The surface this antibody Fv covers on its target, a putative quinol monooxygenase from Bacillus, is a largely hydrophobic patch where a β-strand runs beside several helical segments.

Target sequence: MIIIHAIFQVDPAKKQSFLEEIQPLLHGSREESGNVSYDLYKDTEKENVYTMVEVWKDGEAVASHNTSEHFTSFVRACL

Starting Fv: VH: QVQLVESGGGVAQPGRSLRLSCAASGFNLNSYVIHWVRQAPGKGLEWVAGIMPIFSITYYTDSVKGRFTISRDNSRSTLYLDINSLRAEDTAVYYCARAELEGGHFATKLWGLGTLVTVSS VL: DIQVTQSPSSLSAFVGDRVTITCRASQGISSFLNWYQQKPGRAPKLLISSASSLERGVPSRFTASGSGTHFTLTISSLQPEDFATYYCQQNIFGFPPAFGGGTKVDIK

Structure prediction before any mutation:
Amino acid sequence: MIIIHAIFQVDPAKKQSFLEEIQPLLHGSREESGNVSYDLYKDTEKENVYTMVEVWKDGEAVASHNTSEHFTSFVRACL
Amino acid sequence: QVQLVESGGGVAQPGRSLRLSCAASGFNLNSYVIHWVRQAPGKGLEWVAGIMPIFSITYYTDSVKGRFTISRDNSRSTLYLDINSLRAEDTAVYYCARAELEGGHFATKLWGLGTLVTVSS
Amino acid sequence: DIQVTQSPSSLSAFVGDRVTITCRASQGISSFLNWYQQKPGRAPKLLISSASSLERGVPSRFTASGSGTHFTLTISSLQPEDFATYYCQQNIFGFPPAFGGGTKVDIK
């Protein structure tokens, strides 16, 4: 079991569009057979900080996730 | 030609602040992931901070969180690293570097020559 | 976070020798590993991306392979210009980028 905390500090002016763009990533990741959970949390004290808390069965599940369409599409949207 | 040029390094006392600059030429700074990578004398490479375009997502290594701020001024084609509360362990050559997406992860193909920050009393 | 560790930390070799450098990741990273070369007083240079893809202009004596957690960089016939320090690196979105500790290759 692998637990990942991915922290995003987001430009305040882009916060709403970031939250909209990340929705396909959330939904697609939860559909992966190796995913146990995939949830985005907002920091209660730091206005523009979000944490993705991910739980995966193993490292192969993480590797598969990193090549998935929903992941690569989100990365491209950030570029 | 495509290049990155760092400046702003120098000698500073512990607890003081310093701004490093990274001037980009030949490309649009807001189309790439840009990193700061440092190297202490005689030591290995350490990634410090990065900024993504579009949403301006910033991220930092744990040892600099709350002290360092990466930022970008697109009108000046310049990336900044604001280093506050300087410590002796921040002494290093600081490189500005451009990463590119390679299939599903990033690789860094363009590097500056580095700027030296020395923290001493 | 995903750490990468290199071995050996240093080696000495003759021109013409075959050398192999190993990088291990703290968890599976597919083929998402890069190799860099750094000569003294110079910025690093990307040699290999995605575990095995040679960058443009990199001599064919450099080869690399690996997947998952175990990766290697091999120089089949060491040349005078290959004496440098080599770093592996993962740079996967969602994780802080991480470099290995480096492998210094010295002339014997």

Every structure and outcome here comes from computation, and none from a binding experiment. Numbering is sequential along each chain, with no antibody scheme applied. Binder residues are marked heavy or light, and unmarked residues belong to the target. Each variant is built on, and compared with, the parent sequence, meaning the best design so far.

The first variant is heavy P53K + F55L, both in CDR-H2. The proline rests on L79, while the phenylalanine lies against K14, S17, F18, E21 and C78 and shares a backbone hydrogen bond with D11. Predicted affinity is lower. The complex cannot be modelled reliably, so the new contacts are unknown, though adding a charge and removing a ring could both be costly on this greasy surface.

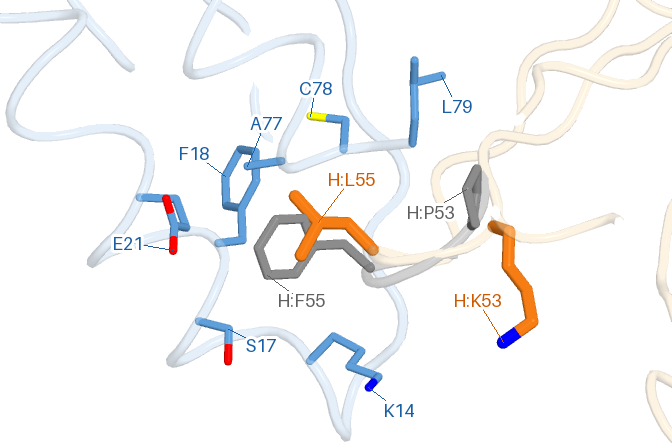
Heavy P53K + F55L near F18, C78 and L79, with old side chains in gray, new ones in orange and target residues in blue. Only one of the repeated predictions is pictured each time, with dashes for its possible hydrogen bonds; only those that persist from model to model count as bonds in the text.

Next comes heavy M52I + heavy S56T + light I92L. Heavy M52 contacts C78, heavy S56 grazes Q9 and D11, and light I92 only brushes N66. The variant scores level with its parent. The heavy positions keep their partners and light L92 reaches V62, A63 and N66, but contacts with V75 and L79 drop out elsewhere, perhaps cancelling a gain.

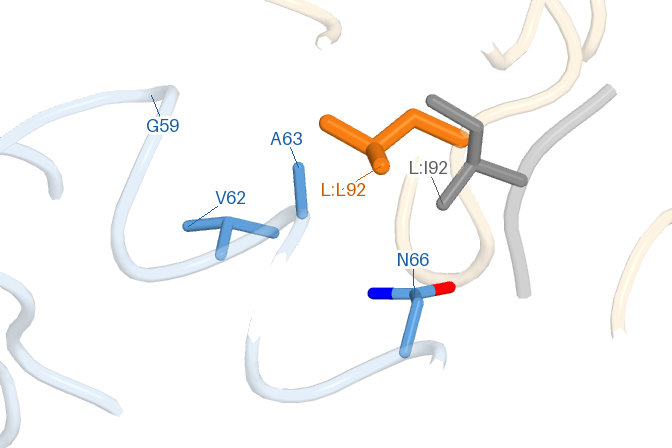
Light I92L beside V62, A63 and N66, with the old binder laid onto the new pose.

Heavy P53A + G104H replaces the proline on L79 and a CDR-H3 glycine that skims N66 and F71. Predicted affinity holds steady. The histidine meets T67 and hydrogen-bonds to T72, while the alanine loses L79, so one contact may simply be traded for another.

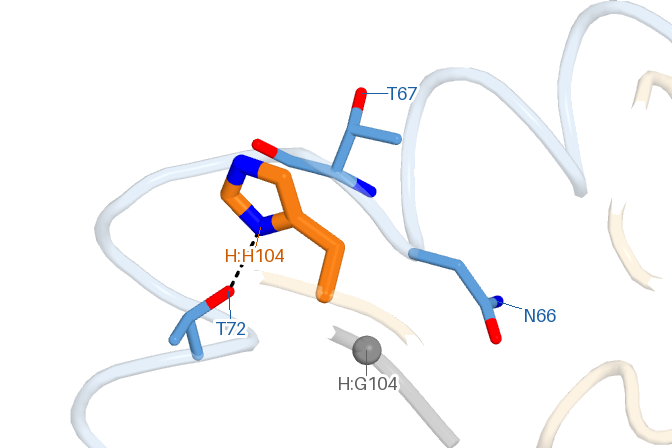
Heavy G104H with N66, T67 and T72.

Light F32Y adds a hydroxyl to the CDR-L1 ring lying on N66 and T67. It scores about the same. The tyrosine keeps only N66 and gains no hydrogen bond, so the hydroxyl seems to offer little.

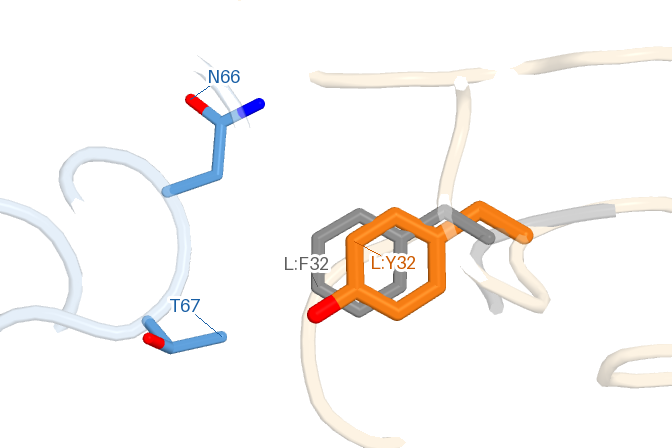
Light F32Y next to N66 and T67.

Heavy G104A, alone, puts a methyl on the glycine at the edge of N66 and F71. The prediction hardly moves. Alanine only grazes N66, T67 and T72, suggesting a peripheral position with room to spare.

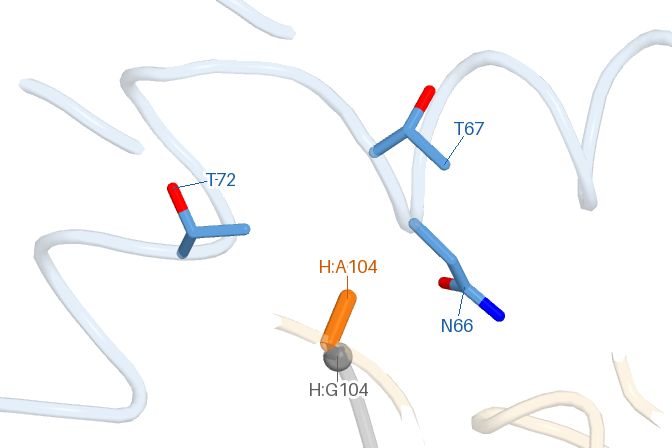
Heavy G104A near N66, T67 and T72.

Heavy I54H + light G94P + light F95L changes both chains. Heavy I54 touches C78 and L79 and has a backbone hydrogen bond to K14. In CDR-L3, the glycine skims H5 and A6, and the phenylalanine sits on I4. Predicted affinity is higher, and this becomes the parent sequence. The histidine gives up L79 but adds a backbone hydrogen bond with C78, and both new light residues reach A6. A closer fit to the strand may help, though the three mutations cannot be credited separately.

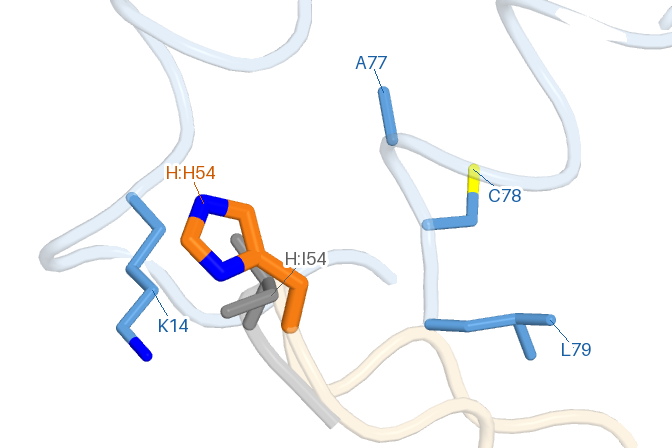
Heavy I54H with K14, C78 and L79.

In heavy V33L + heavy I57V + light P94G, the outgoing residues are a valine barely reaching L79, an isoleucine on F8 and F18, and the new proline on A6. The result is a tie. The leucine stays marginal, heavy V57 keeps only F8, and the glycine lets go of A6. The proline therefore looks dispensable, at least in this combination.

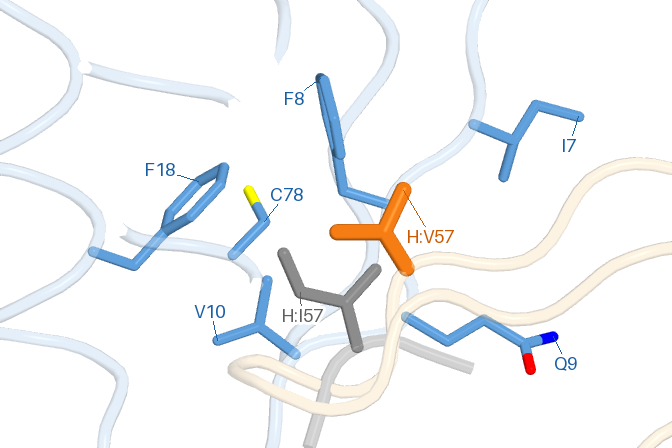
Heavy I57V near F8 and F18.

Heavy S31F + I57Y puts rings in place of a serine at the fringe of L79 and the isoleucine on F8 and F18. This scores below the parent. The phenylalanine gains L79, but the tyrosine turns to A6 and I7, heavy P53 loses its contacts, and the backbone bond from heavy F55 to D11 disappears. CDR-H2 appears to be pushed out of place, though either mutation could be responsible.

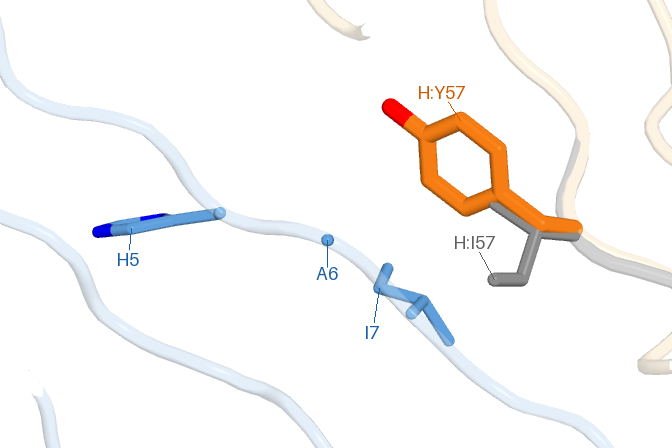
Heavy I57Y beside H5, A6 and I7, with the old binder laid onto the new pose.

Heavy F55L + light G28N alters the ring against S17, F18, E21 and C78, plus a glycine just within reach of I2. Predicted affinity comes out lower. The asparagine finds G59, while the leucine loses E21 and the backbone bond to D11. Both variants carrying heavy F55L fall behind, which suggests this site prefers a broad aromatic face, although neither tests the mutation alone.

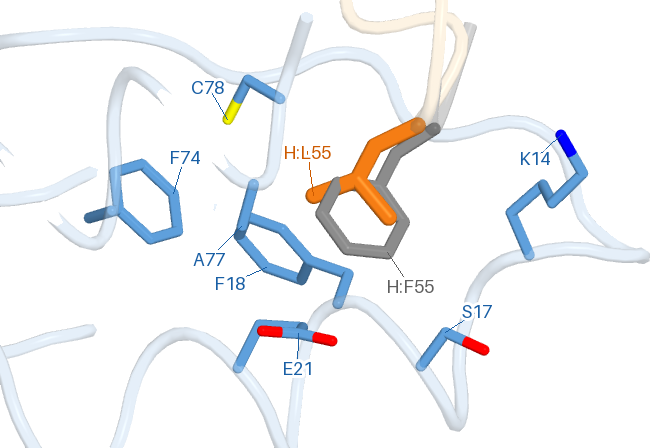
Heavy F55L among S17, F18, E21 and C78.

Light I92L now appears by itself, at a position where the isoleucine touches V62. It scores above the parent and is carried forward. Leucine spreads across V62, A63 and N66, probably because branching farther from the backbone suits this helix face. It made the same contacts in the earlier tie, where its companion mutations or the different parent may have masked the benefit.

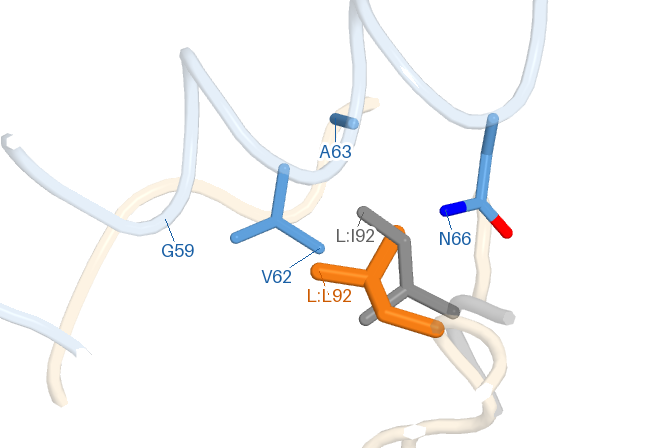
Light I92L against V62, A63 and N66, with the old binder laid onto the new pose.

Heavy I57Q + L101F swaps the isoleucine on F8 and a CDR-H3 leucine on L79. Predicted affinity is much higher, making this the new parent sequence. The glutamine still lies on F8, while the phenylalanine spans T72, V75 and L79. Heavy M52 also gains V75, although heavy H54 loses its backbone bond with C78. The ring's wider coverage of the helix is the likelier explanation, but the glutamine may contribute.

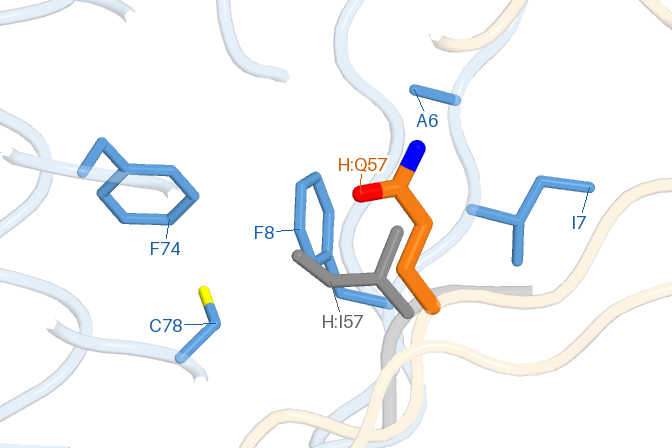
Heavy I57Q near I7, F8 and F74.

Heavy S31N changes the CDR-H1 serine that grazes L79. There is no real difference in the prediction. Asparagine is just as loosely engaged, as expected at the rim of an interface.

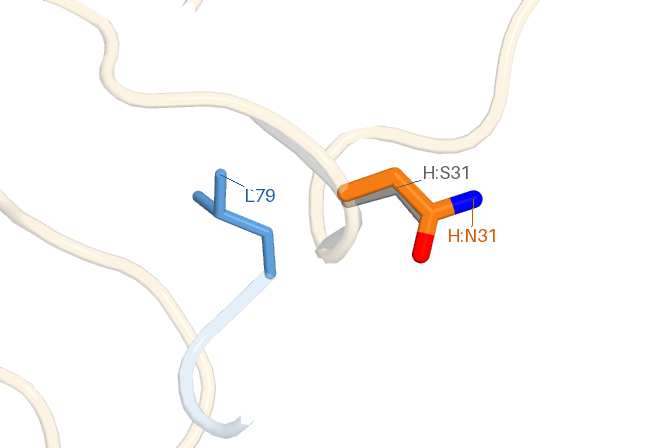
Heavy S31N near L79.

Heavy S31N + V33L + Q57F combines two positions on the outskirts of L79 with the glutamine on F8. It scores on a par with the parent. The CDR-H1 pair stays marginal and the phenylalanine covers A6 and F8, but heavy T58 loses a backbone bond with I7 and light L92 loses N66. Position 57 of the heavy chain apparently can take a ring and does not depend on glutamine.

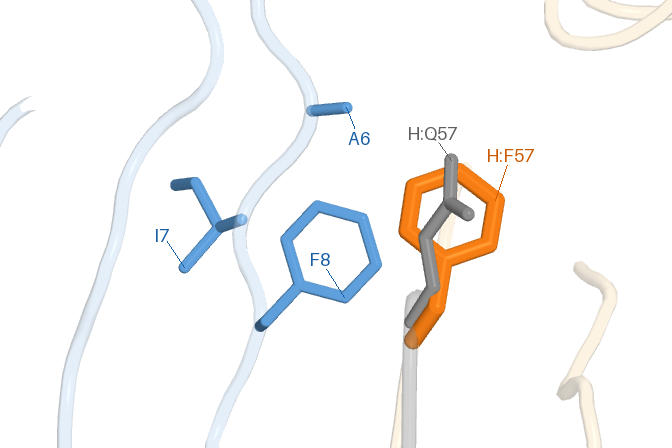
Heavy Q57F with A6, I7 and F8.

Heavy H54I + Q57I + F101L restores three starting residues, replacing the histidine on C78, the glutamine on F8 and the ring across T72, V75 and L79. Predicted affinity is far lower. The isoleucines actually add contacts, with L79 and F74 respectively, whereas the leucine retains only L79. That points again toward the CDR-H3 ring, without isolating it.

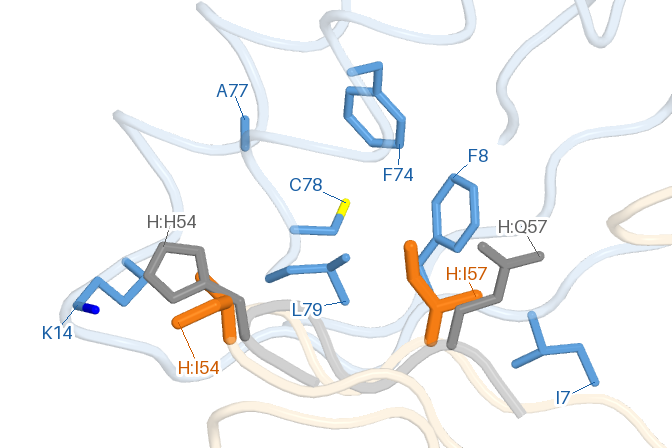
Heavy H54I + Q57I near F8, F74, C78 and L79.

Light S30N replaces a serine that skims E60 and A63. Parent and variant score alike. The asparagine merely brushes A63 and T67, apparently too lightly to matter.

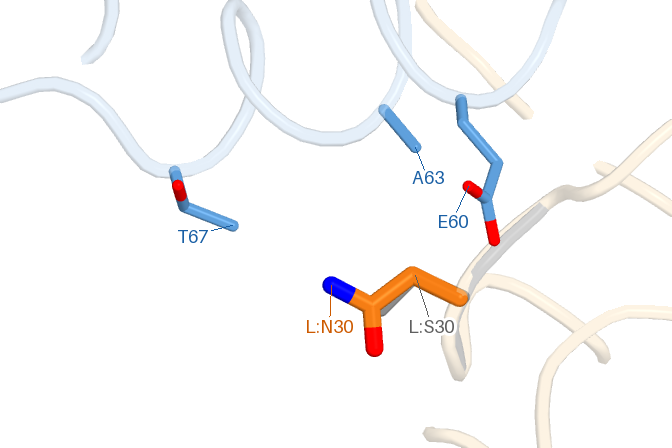
Light S30N near E60, A63 and T67.

Heavy Y32N + T58S + F101Y changes a tyrosine barely touching L79, the threonine whose backbone bonds with I7, and the ring on T72, V75 and L79. Predicted affinity is essentially unchanged. The asparagine has no lasting contact, and the serine keeps the bond, which needs no particular side chain. Heavy Y101 holds V75 and L79 without T72, suggesting that either ring can serve.

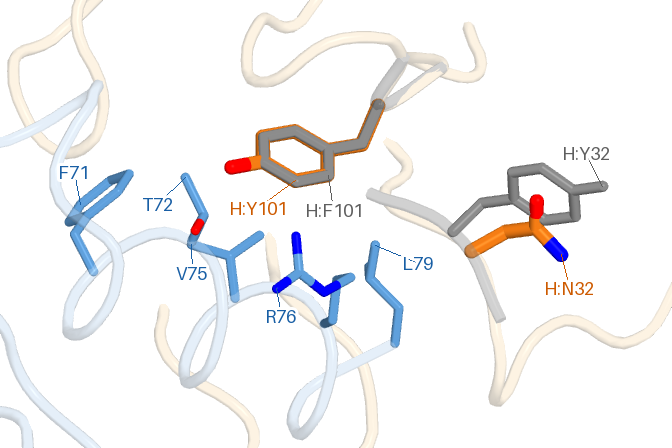
Heavy F101Y + Y32N near T72, V75 and L79.

The best design overall is the parent sequence established by heavy I57Q + L101F. It carries heavy I54H + I57Q + L101F and light I92L + G94P + F95L, and it scores far above the start, with a confidently modelled interface.

Final Fv: VH: QVQLVESGGGVAQPGRSLRLSCAASGFNLNSYVIHWVRQAPGKGLEWVAGIMPHFSQTYYTDSVKGRFTISRDNSRSTLYLDINSLRAEDTAVYYCARAEFEGGHFATKLWGLGTLVTVSS VL: DIQVTQSPSSLSAFVGDRVTITCRASQGISSFLNWYQQKPGRAPKLLISSASSLERGVPSRFTASGSGTHFTLTISSLQPEDFATYYCQQNLFPLPPAFGGGTKVDIK

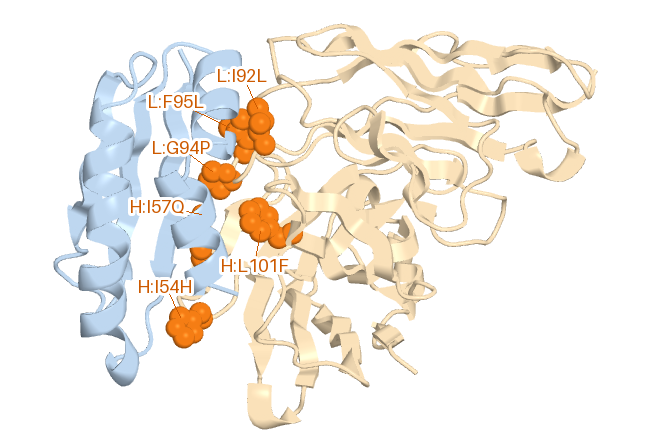
The final complex, with the target in pale blue, the binder in pale orange and side chains that differ from the start as orange spheres.

For this target, the predictions favor two aromatic anchors: phenylalanine or tyrosine at heavy 101 over V75 and L79, and phenylalanine at heavy 55 among V10, K14, F18, F74 and C78. They favor leucine at light 92 against V62, A63 and N66. Along the strand, the best model has CDR-H2 making backbone hydrogen bonds with I7 and Q9, with glutamine or phenylalanine at heavy 57 lying on F8. Light P94 and L95 cover I4, while the rings of light F32 and F93 sit by T67 and F71.

Modest changes at heavy 31, 33 and 104 or light 30 bring little predicted benefit. The changes to avoid, all judged from combined mutations, are shrinking either anchor to leucine, placing lysine at heavy 53, and pairing bulky rings at heavy 31 and 57.